# Substitutions in a minibinder against bacterial peptide deformylase

Target sequence: MTVKRIKKYGAEILREKSKEITDFGKKTRDLFDNLEDTLAKAGGLGLAAPQIGIGLRAFVAFDKDKRRIFRIVNPEVLYTDDEEEIDMEGCLSFPEIFFSINRPKSVLIRGLTNSGKKIEIKAEGLLARCFLHEIEHLDGILIIDHASSQEKQFWQERLKQITSSTKK

Starting binder, 76 residues: DREERISRILKRYIKSLKKIAKRLKKEIKPLKEKNSSNDPEVQEKLKFLKKILKKVLRYLHDAFDDMFDDEDDDDD

Here is the predicted structure of the unmutated complex.
């Protein structure tokens, strides 16, 4: 049971491509316990391993409607809906910043559980958005990459504050 | 305990949304008082912050039944 420090925008690991997990023992169970404990402290709907300084393809996501936590290893996006929706997204790596982001309304993902069993999950709405958000973290893609120039300008001072703190 | 962990995540998510809403209201209030009708930059900033606040309050409402007393939505 260990809460980890969340890496903020500017940290190099957030831009790196995470590596696949091939070990499904204690190390991977501890990673997910750390992700869940950190999420439970920080207050969000999802957290990816690079956000706690671990360059592995793992994330947790909370489905508040069904009160379920997903632990996903090595995710793949199999299908996304042609229909899309613009909604506001925040991220624990961008404290108090929100961007308007267009994403598919539904997604089908495949991955493994933390014990190495295959899973496929169809998600809609907020959960679909969360899954796509967390999978992007594993490829070094951040919500600022979806933002308009106007939104980046609007948040410019906060972005500078965040990156200045990250260098310390 | 898994059920305890789920409960902590939900409670903390709600708490974070409430904190964000309060901060947004604190940022919005002085802009409204500054007489934003004459300054397009202030008007644009107000519009953007109100849009974010409205969405945060909607997410907060969805996470709770109507059992918690939320700050009023400031629609204009």

The binder's first helix runs from target Phe62 and Ile69 past the Gly43 to Leu45 loop toward Glu96. Its second lies against target Met88, Phe98, Phe154 and Trp155. All structures and binding outcomes here are model predictions, not measurements.

Each candidate modifies the incumbent, the best design so far. Substituted residues are the binder's, and the partners they contact are the target's.

## Arg5 to Gln, Lys45 to Tyr, Ala63 to Lys

Arg5 forms salt bridges with target Asp33, Glu36 and Asp37. Lys45 rests on Phe154, and Ala63 grazes Lys64.

This candidate is far less likely to bind, by the model. It cannot be placed reliably, so lost charge pairing is only a possible cause.

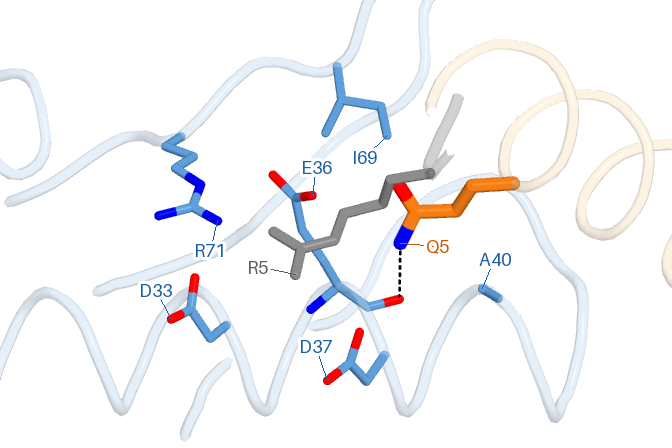
Arg5 to Gln near target Asp33, Glu36 and Asp37, with the old side chain gray, the new orange and target residues blue. Here and below, any dashes link polar atoms that lie close in one sampled model; a bond that most other predictions lack is treated as absent in the text.

## Ile6 to Phe, Arg8 to Pro

Ile6 sits against target Phe62, Arg67 and Ile69, while Arg8 skims Asp37 and Ala40.

Predicted affinity decreases. Phe6 keeps its partners and adds Arg68. Pro8 has no lasting contact and may disrupt the first helix.

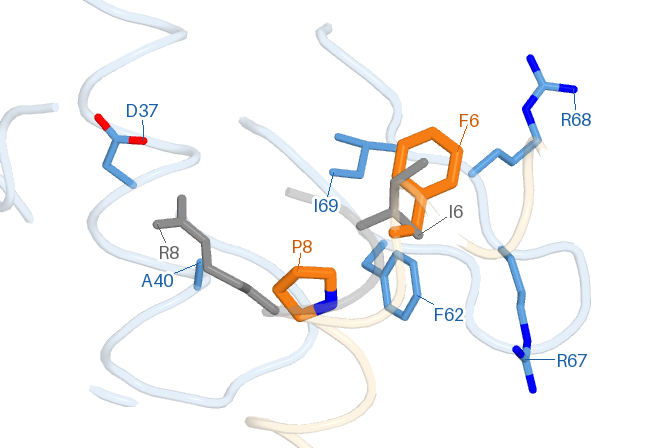
Ile6 to Phe and Arg8 to Pro, with target Ala40, Phe62 and Arg67.

## Ile20 to Leu, Ile52 to Leu

Both isoleucines touch target Phe98, and Ile52 also meets Met88 and Trp155.

The modelled interaction gets weaker. Both leucines retain Phe98, but Leu52 loses Trp155, suggesting that shape matters alongside hydrophobicity.

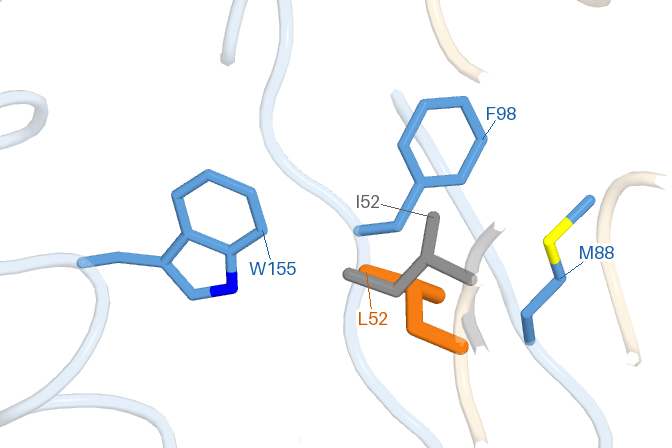
Ile52 to Leu beside target Met88, Phe98 and Trp155.

## Arg5 to Asn, Leu10 to Trp, Glu27 to Ala

Arg5 pairs with the target's acidic patch, Leu10 touches Phe62, and Glu27 bridges to Arg158.

Predicted affinity decreases sharply. Asn5 hydrogen-bonds to Glu36 and Asp37, Trp10 adds Lys64 and Arg67, and Ala27 disengages. The added packing may not repay the lost salt bridges.

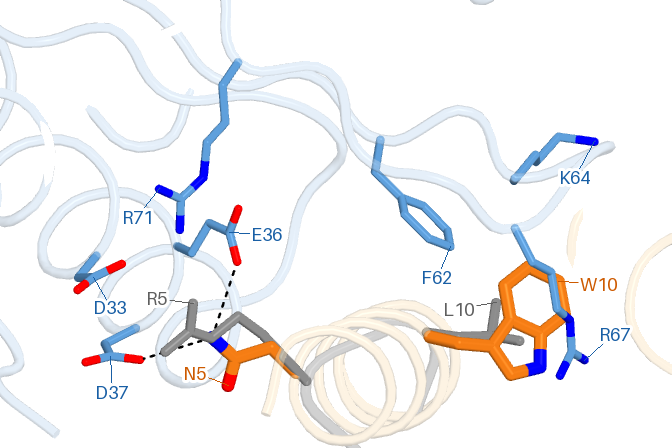
Arg5 to Asn and Leu10 to Trp, with target Glu36, Asp37 and Phe62.

## Leu10 to Ile, Glu27 to Met, Leu49 to Pro

The original residues contact target Phe62, Arg158 and Phe154, respectively.

By the model, binding becomes less likely. Ile10 keeps Phe62, and Met27 and Pro49 both touch Phe154. Binder Lys45 loses Phe154 and Phe48 loses Trp155, perhaps because proline distorts the second helix.

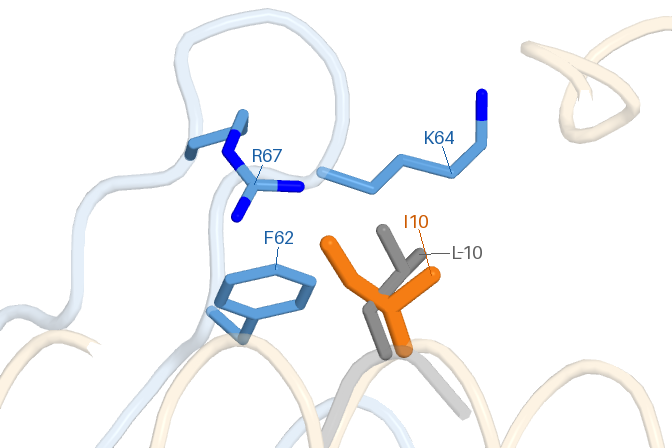
Leu10 to Ile near target Phe62, Lys64 and Arg67.

## Arg2 to Leu, Leu10 to Val, Phe48 to Leu

Arg2 lies near the like-charged target Arg71, and Leu10 touches Phe62. Phe48 spans Glu151, Phe154 and Trp155.

Predicted affinity is essentially unchanged, and the incumbent stays. Leu2 brushes Ile69, Val10 keeps Phe62, and Leu48 retains only Phe154. Relieved repulsion could offset reduced packing.

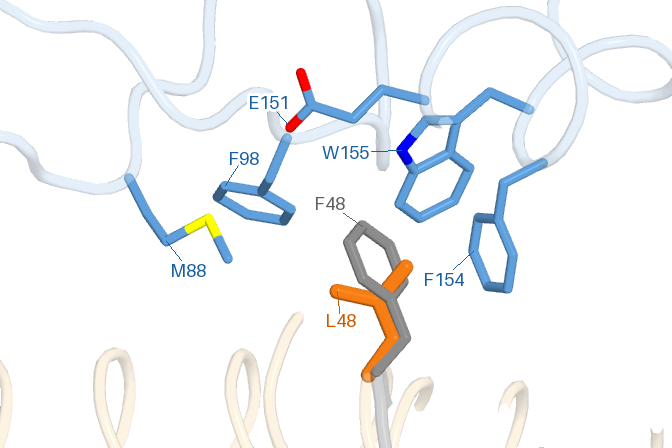
Phe48 to Leu, with target Glu151, Phe154 and Trp155.

## Glu3 to Gln, Arg8 to Ile, Phe48 to Trp

Glu3 bridges to target Arg67, Arg8 is peripheral, and Phe48 lies on the Glu151 to Trp155 stretch.

The modelled interaction holds about level, leaving the incumbent in place. Gln3 grazes Arg67, Ile8 grazes Ala40, and Trp48 rests on Glu151. Position 48 seems to tolerate different large hydrophobic groups.

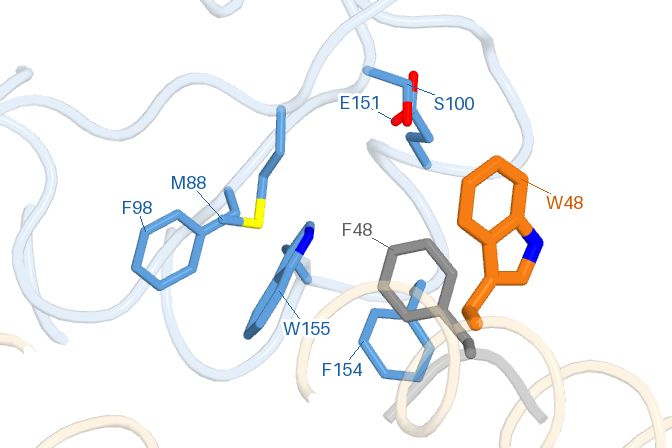
Phe48 to Trp near target Glu151, Phe154 and Trp155.

## Arg2 to Glu, Asp66 to Gln

Arg2 faces the positive target Arg71, while Asp66 has no consistent partner.

Predicted affinity increases, and this candidate becomes the incumbent. Glu2 forms a salt bridge with Arg71, and Gln66 skims Lys64 and Asp65. Binder Ser7 gains a hydrogen bond to Arg67, and Lys51 reaches Met88. Turning repulsion into attraction is a plausible cause, though neither substitution is tested alone.

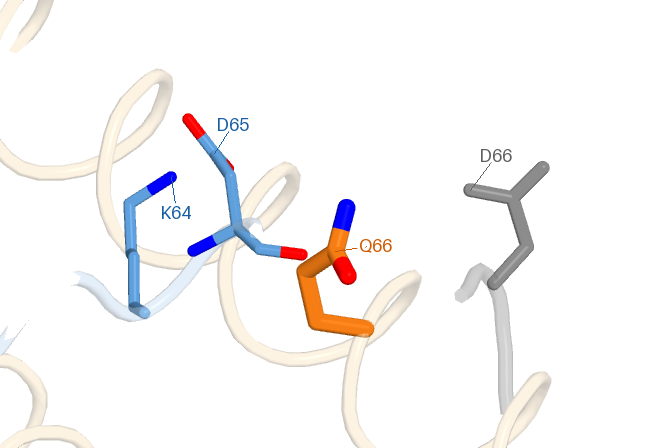
Asp66 to Gln beside target Lys64 and Asp65, with the old binder overlaid on the new pose.

## Arg23 to Lys, Lys51 to His, Ile52 to Pro

In the new incumbent, Arg23 pairs with target Glu96, Lys51 touches Met88, and Ile52 meets Phe98 and Trp155.

The modelled interaction weakens. Lys23 and His51 keep those partners, while Pro52 touches Met88 and Phe98. Both it and binder Phe48 lose Trp155, again consistent with proline disturbing a helix.

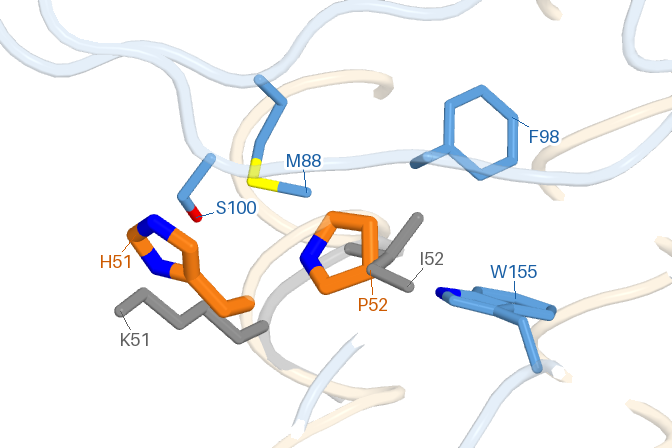
Ile52 to Pro and Lys51 to His, with target Met88, Phe98 and Trp155.

## Lys45 to Gln, Phe48 to Asn

Both residues lean on target Phe154, and Phe48 also contacts Met88, Glu151 and Trp155.

The model makes this candidate much less likely to bind. Gln45 hardly reaches Phe154, and Asn48 holds no stable contact. Since candidates with Leu48 or Trp48 hold level, lost hydrophobic bulk is the likely problem.

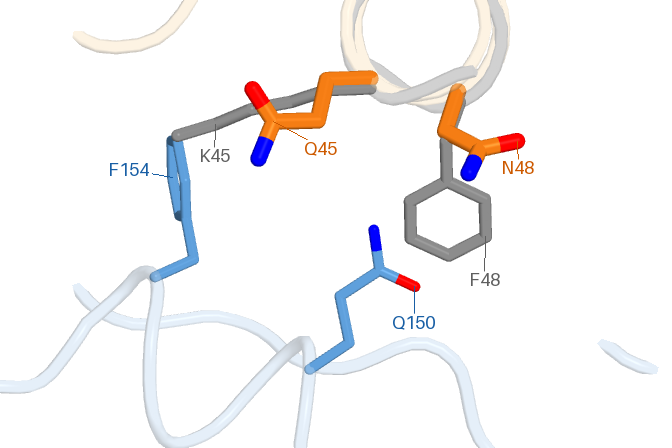
Phe48 to Asn and Lys45 to Gln near target Gln150 and Phe154, with the old binder overlaid on the new pose.

## Ile6 to Asn, Tyr13 to Thr

Ile6 covers target Phe62, Arg67 and Ile69. Tyr13 lies across Gly44, Leu45 and Lys64.

There is a large decrease in predicted affinity. Asn6 and Thr13 hydrogen-bond to the backbone of Arg67 and Gly44, respectively, but give up Ile69, Leu45 and Lys64. Binder Glu2 and Glu3 lose their salt bridges. The new hydrogen bonds apparently cannot compensate.

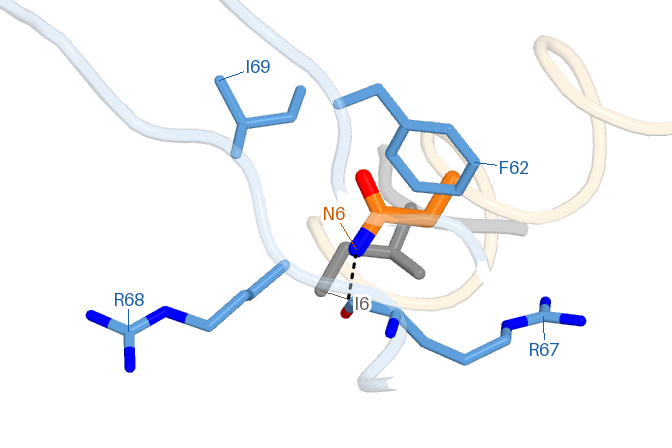
Ile6 to Asn beside target Phe62, Arg67 and Ile69.

## Tyr13 to Phe, Glu44 to Ala

Tyr13 contacts target Gly44, Leu45 and Lys64, while binder Glu44 just reaches Gln150.

The modelled interaction gets weaker. Phe13 covers Gly43 to Leu45 but loses Lys64, and Ala44 has no regular partner. The tyrosine hydroxyl may matter, although Ala44 could also contribute.

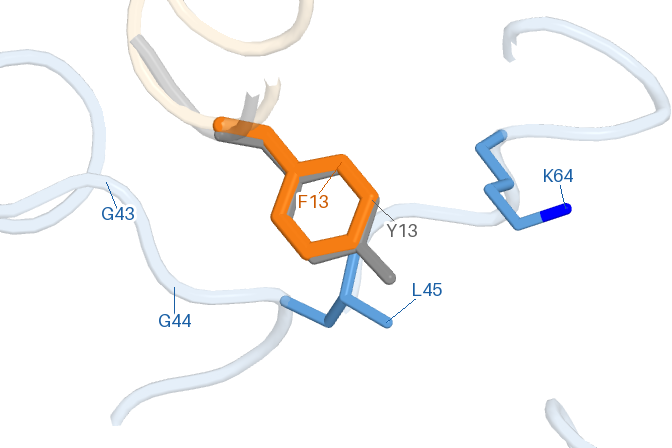
Tyr13 to Phe, with target Gly43, Gly44, Leu45 and Lys64.

## Leu10 to Ile, Tyr13 to His, Glu27 to Arg

Leu10 touches target Phe62, Tyr13 spans the glycine loop and Lys64, and Glu27 now only grazes Arg158.

Binding is far less likely, by the model. Ile10 keeps Phe62, and Arg27 brushes Trp155. His13 hydrogen-bonds to the Gly43 backbone and retains only Leu45 of its former partners. A smaller ring and positive charge near Arg158 may both hurt.

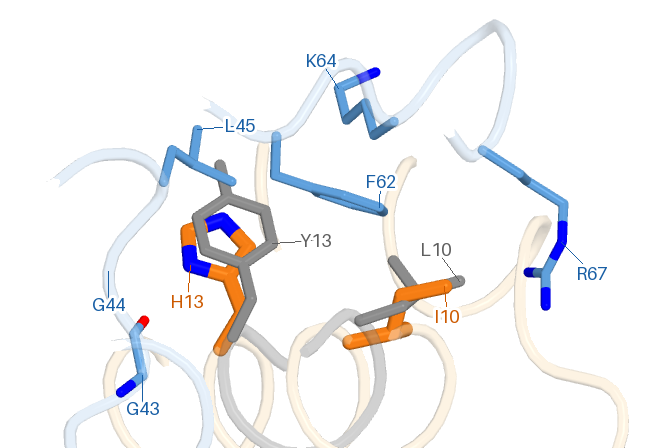
Tyr13 to His and Leu10 to Ile near target Gly43, Leu45 and Phe62.

## Ile9 to Met, Tyr13 to Arg, Lys51 to Ile

Ile9 nestles among target Ala40, Phe62 and Ile69. Tyr13 covers the glycine loop, and Lys51 meets Met88.

Predicted affinity decreases steeply. Met9 adds Leu39, but Arg13 keeps only Leu45, Ile51 leaves Met88, and binder Glu2 loses its salt bridge. Arginine plausibly fits the loop less well than tyrosine's ring.

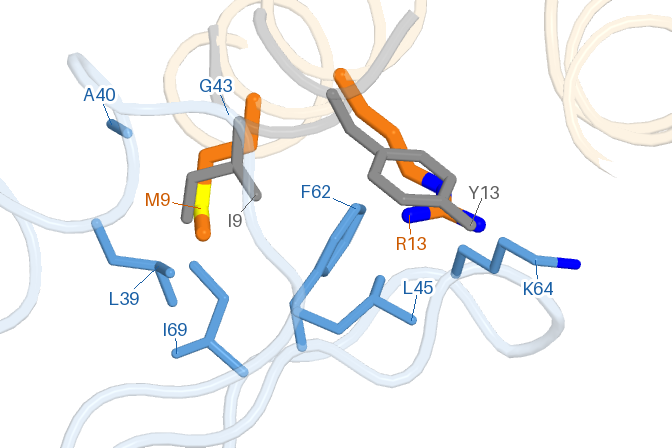
Ile9 to Met and Tyr13 to Arg, with target Leu39, Leu45 and Phe62.

## Arg23 to Asn, Tyr59 to Trp, Gln66 to Glu

Arg23 pairs with target Glu96 but sits near the positive Arg158. Tyr59 hydrogen-bonds to Asp87, and Gln66 skims Lys64 and Asp65.

The modelled interaction gets stronger, and all three substitutions are kept. Asn23 hydrogen-bonds to Glu96, and Trp59 trades Asp87 for Met88 and Phe98. Glu66 settles against Lys64 and Asp65 despite sharing the latter's charge. Added hydrophobic packing and less repulsion at Arg158 may explain the gain, but their shares are unresolved.

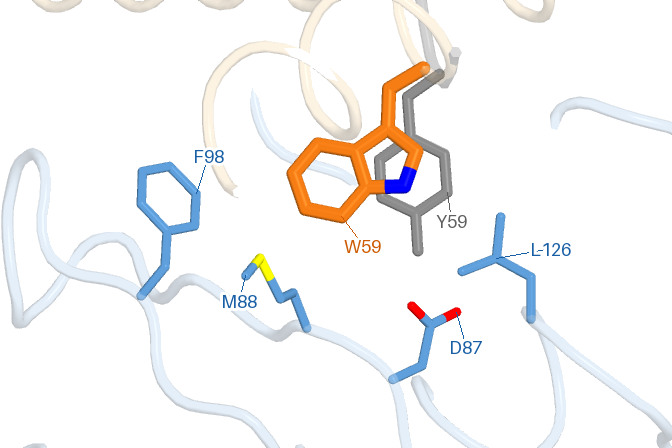
Tyr59 to Trp beside target Asp87, Met88 and Phe98.

## The final design and what the target wants

The last incumbent is the best overall and has a confidently predicted interface. It carries Arg2 to Glu, Arg23 to Asn, Tyr59 to Trp and Asp66 to Glu, by way of Gln.

Final binder: DEEERISRILKRYIKSLKKIAKNLKKEIKPLKEKNSSNDPEVQEKLKFLKKILKKVLRWLHDAFDEMFDDEDDDDD

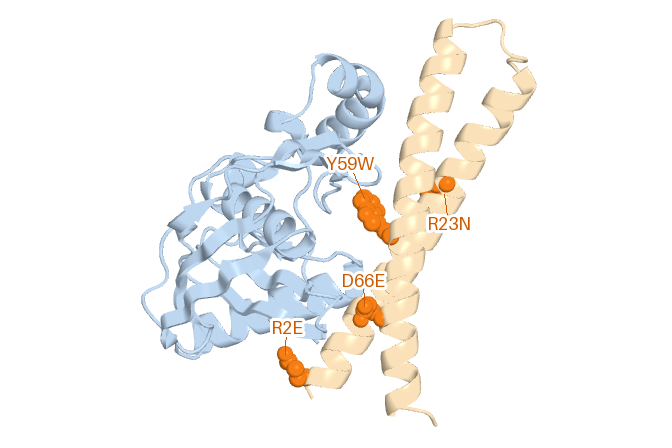
The final complex, with the target pale blue, the binder pale orange and side chains that differ from the start as orange spheres.

The predictions favor covering two hydrophobic patches, though grouped substitutions make single-position lessons tentative. Binder Ile6, Ile9 and Leu10 supply aliphatic packing around target Phe62. Binder Ile20, Phe48, Ile52 and Trp59 cover target Met88, Phe98, Phe154 and Trp155, with hydrophobic bulk favored at 48 and isoleucine apparently preferred at 52. Between the patches, tyrosine is favored at binder position 13, as every candidate replacing it has lower predicted affinity.

At the edges, the predictions favor an acid at binder position 2 facing target Arg71, arginine at 5 facing Glu36, and a neutral hydrogen-bonding group at 23 facing Glu96. They disfavor proline in either helix and small polar residues at binder positions 5, 6, 13 and 48.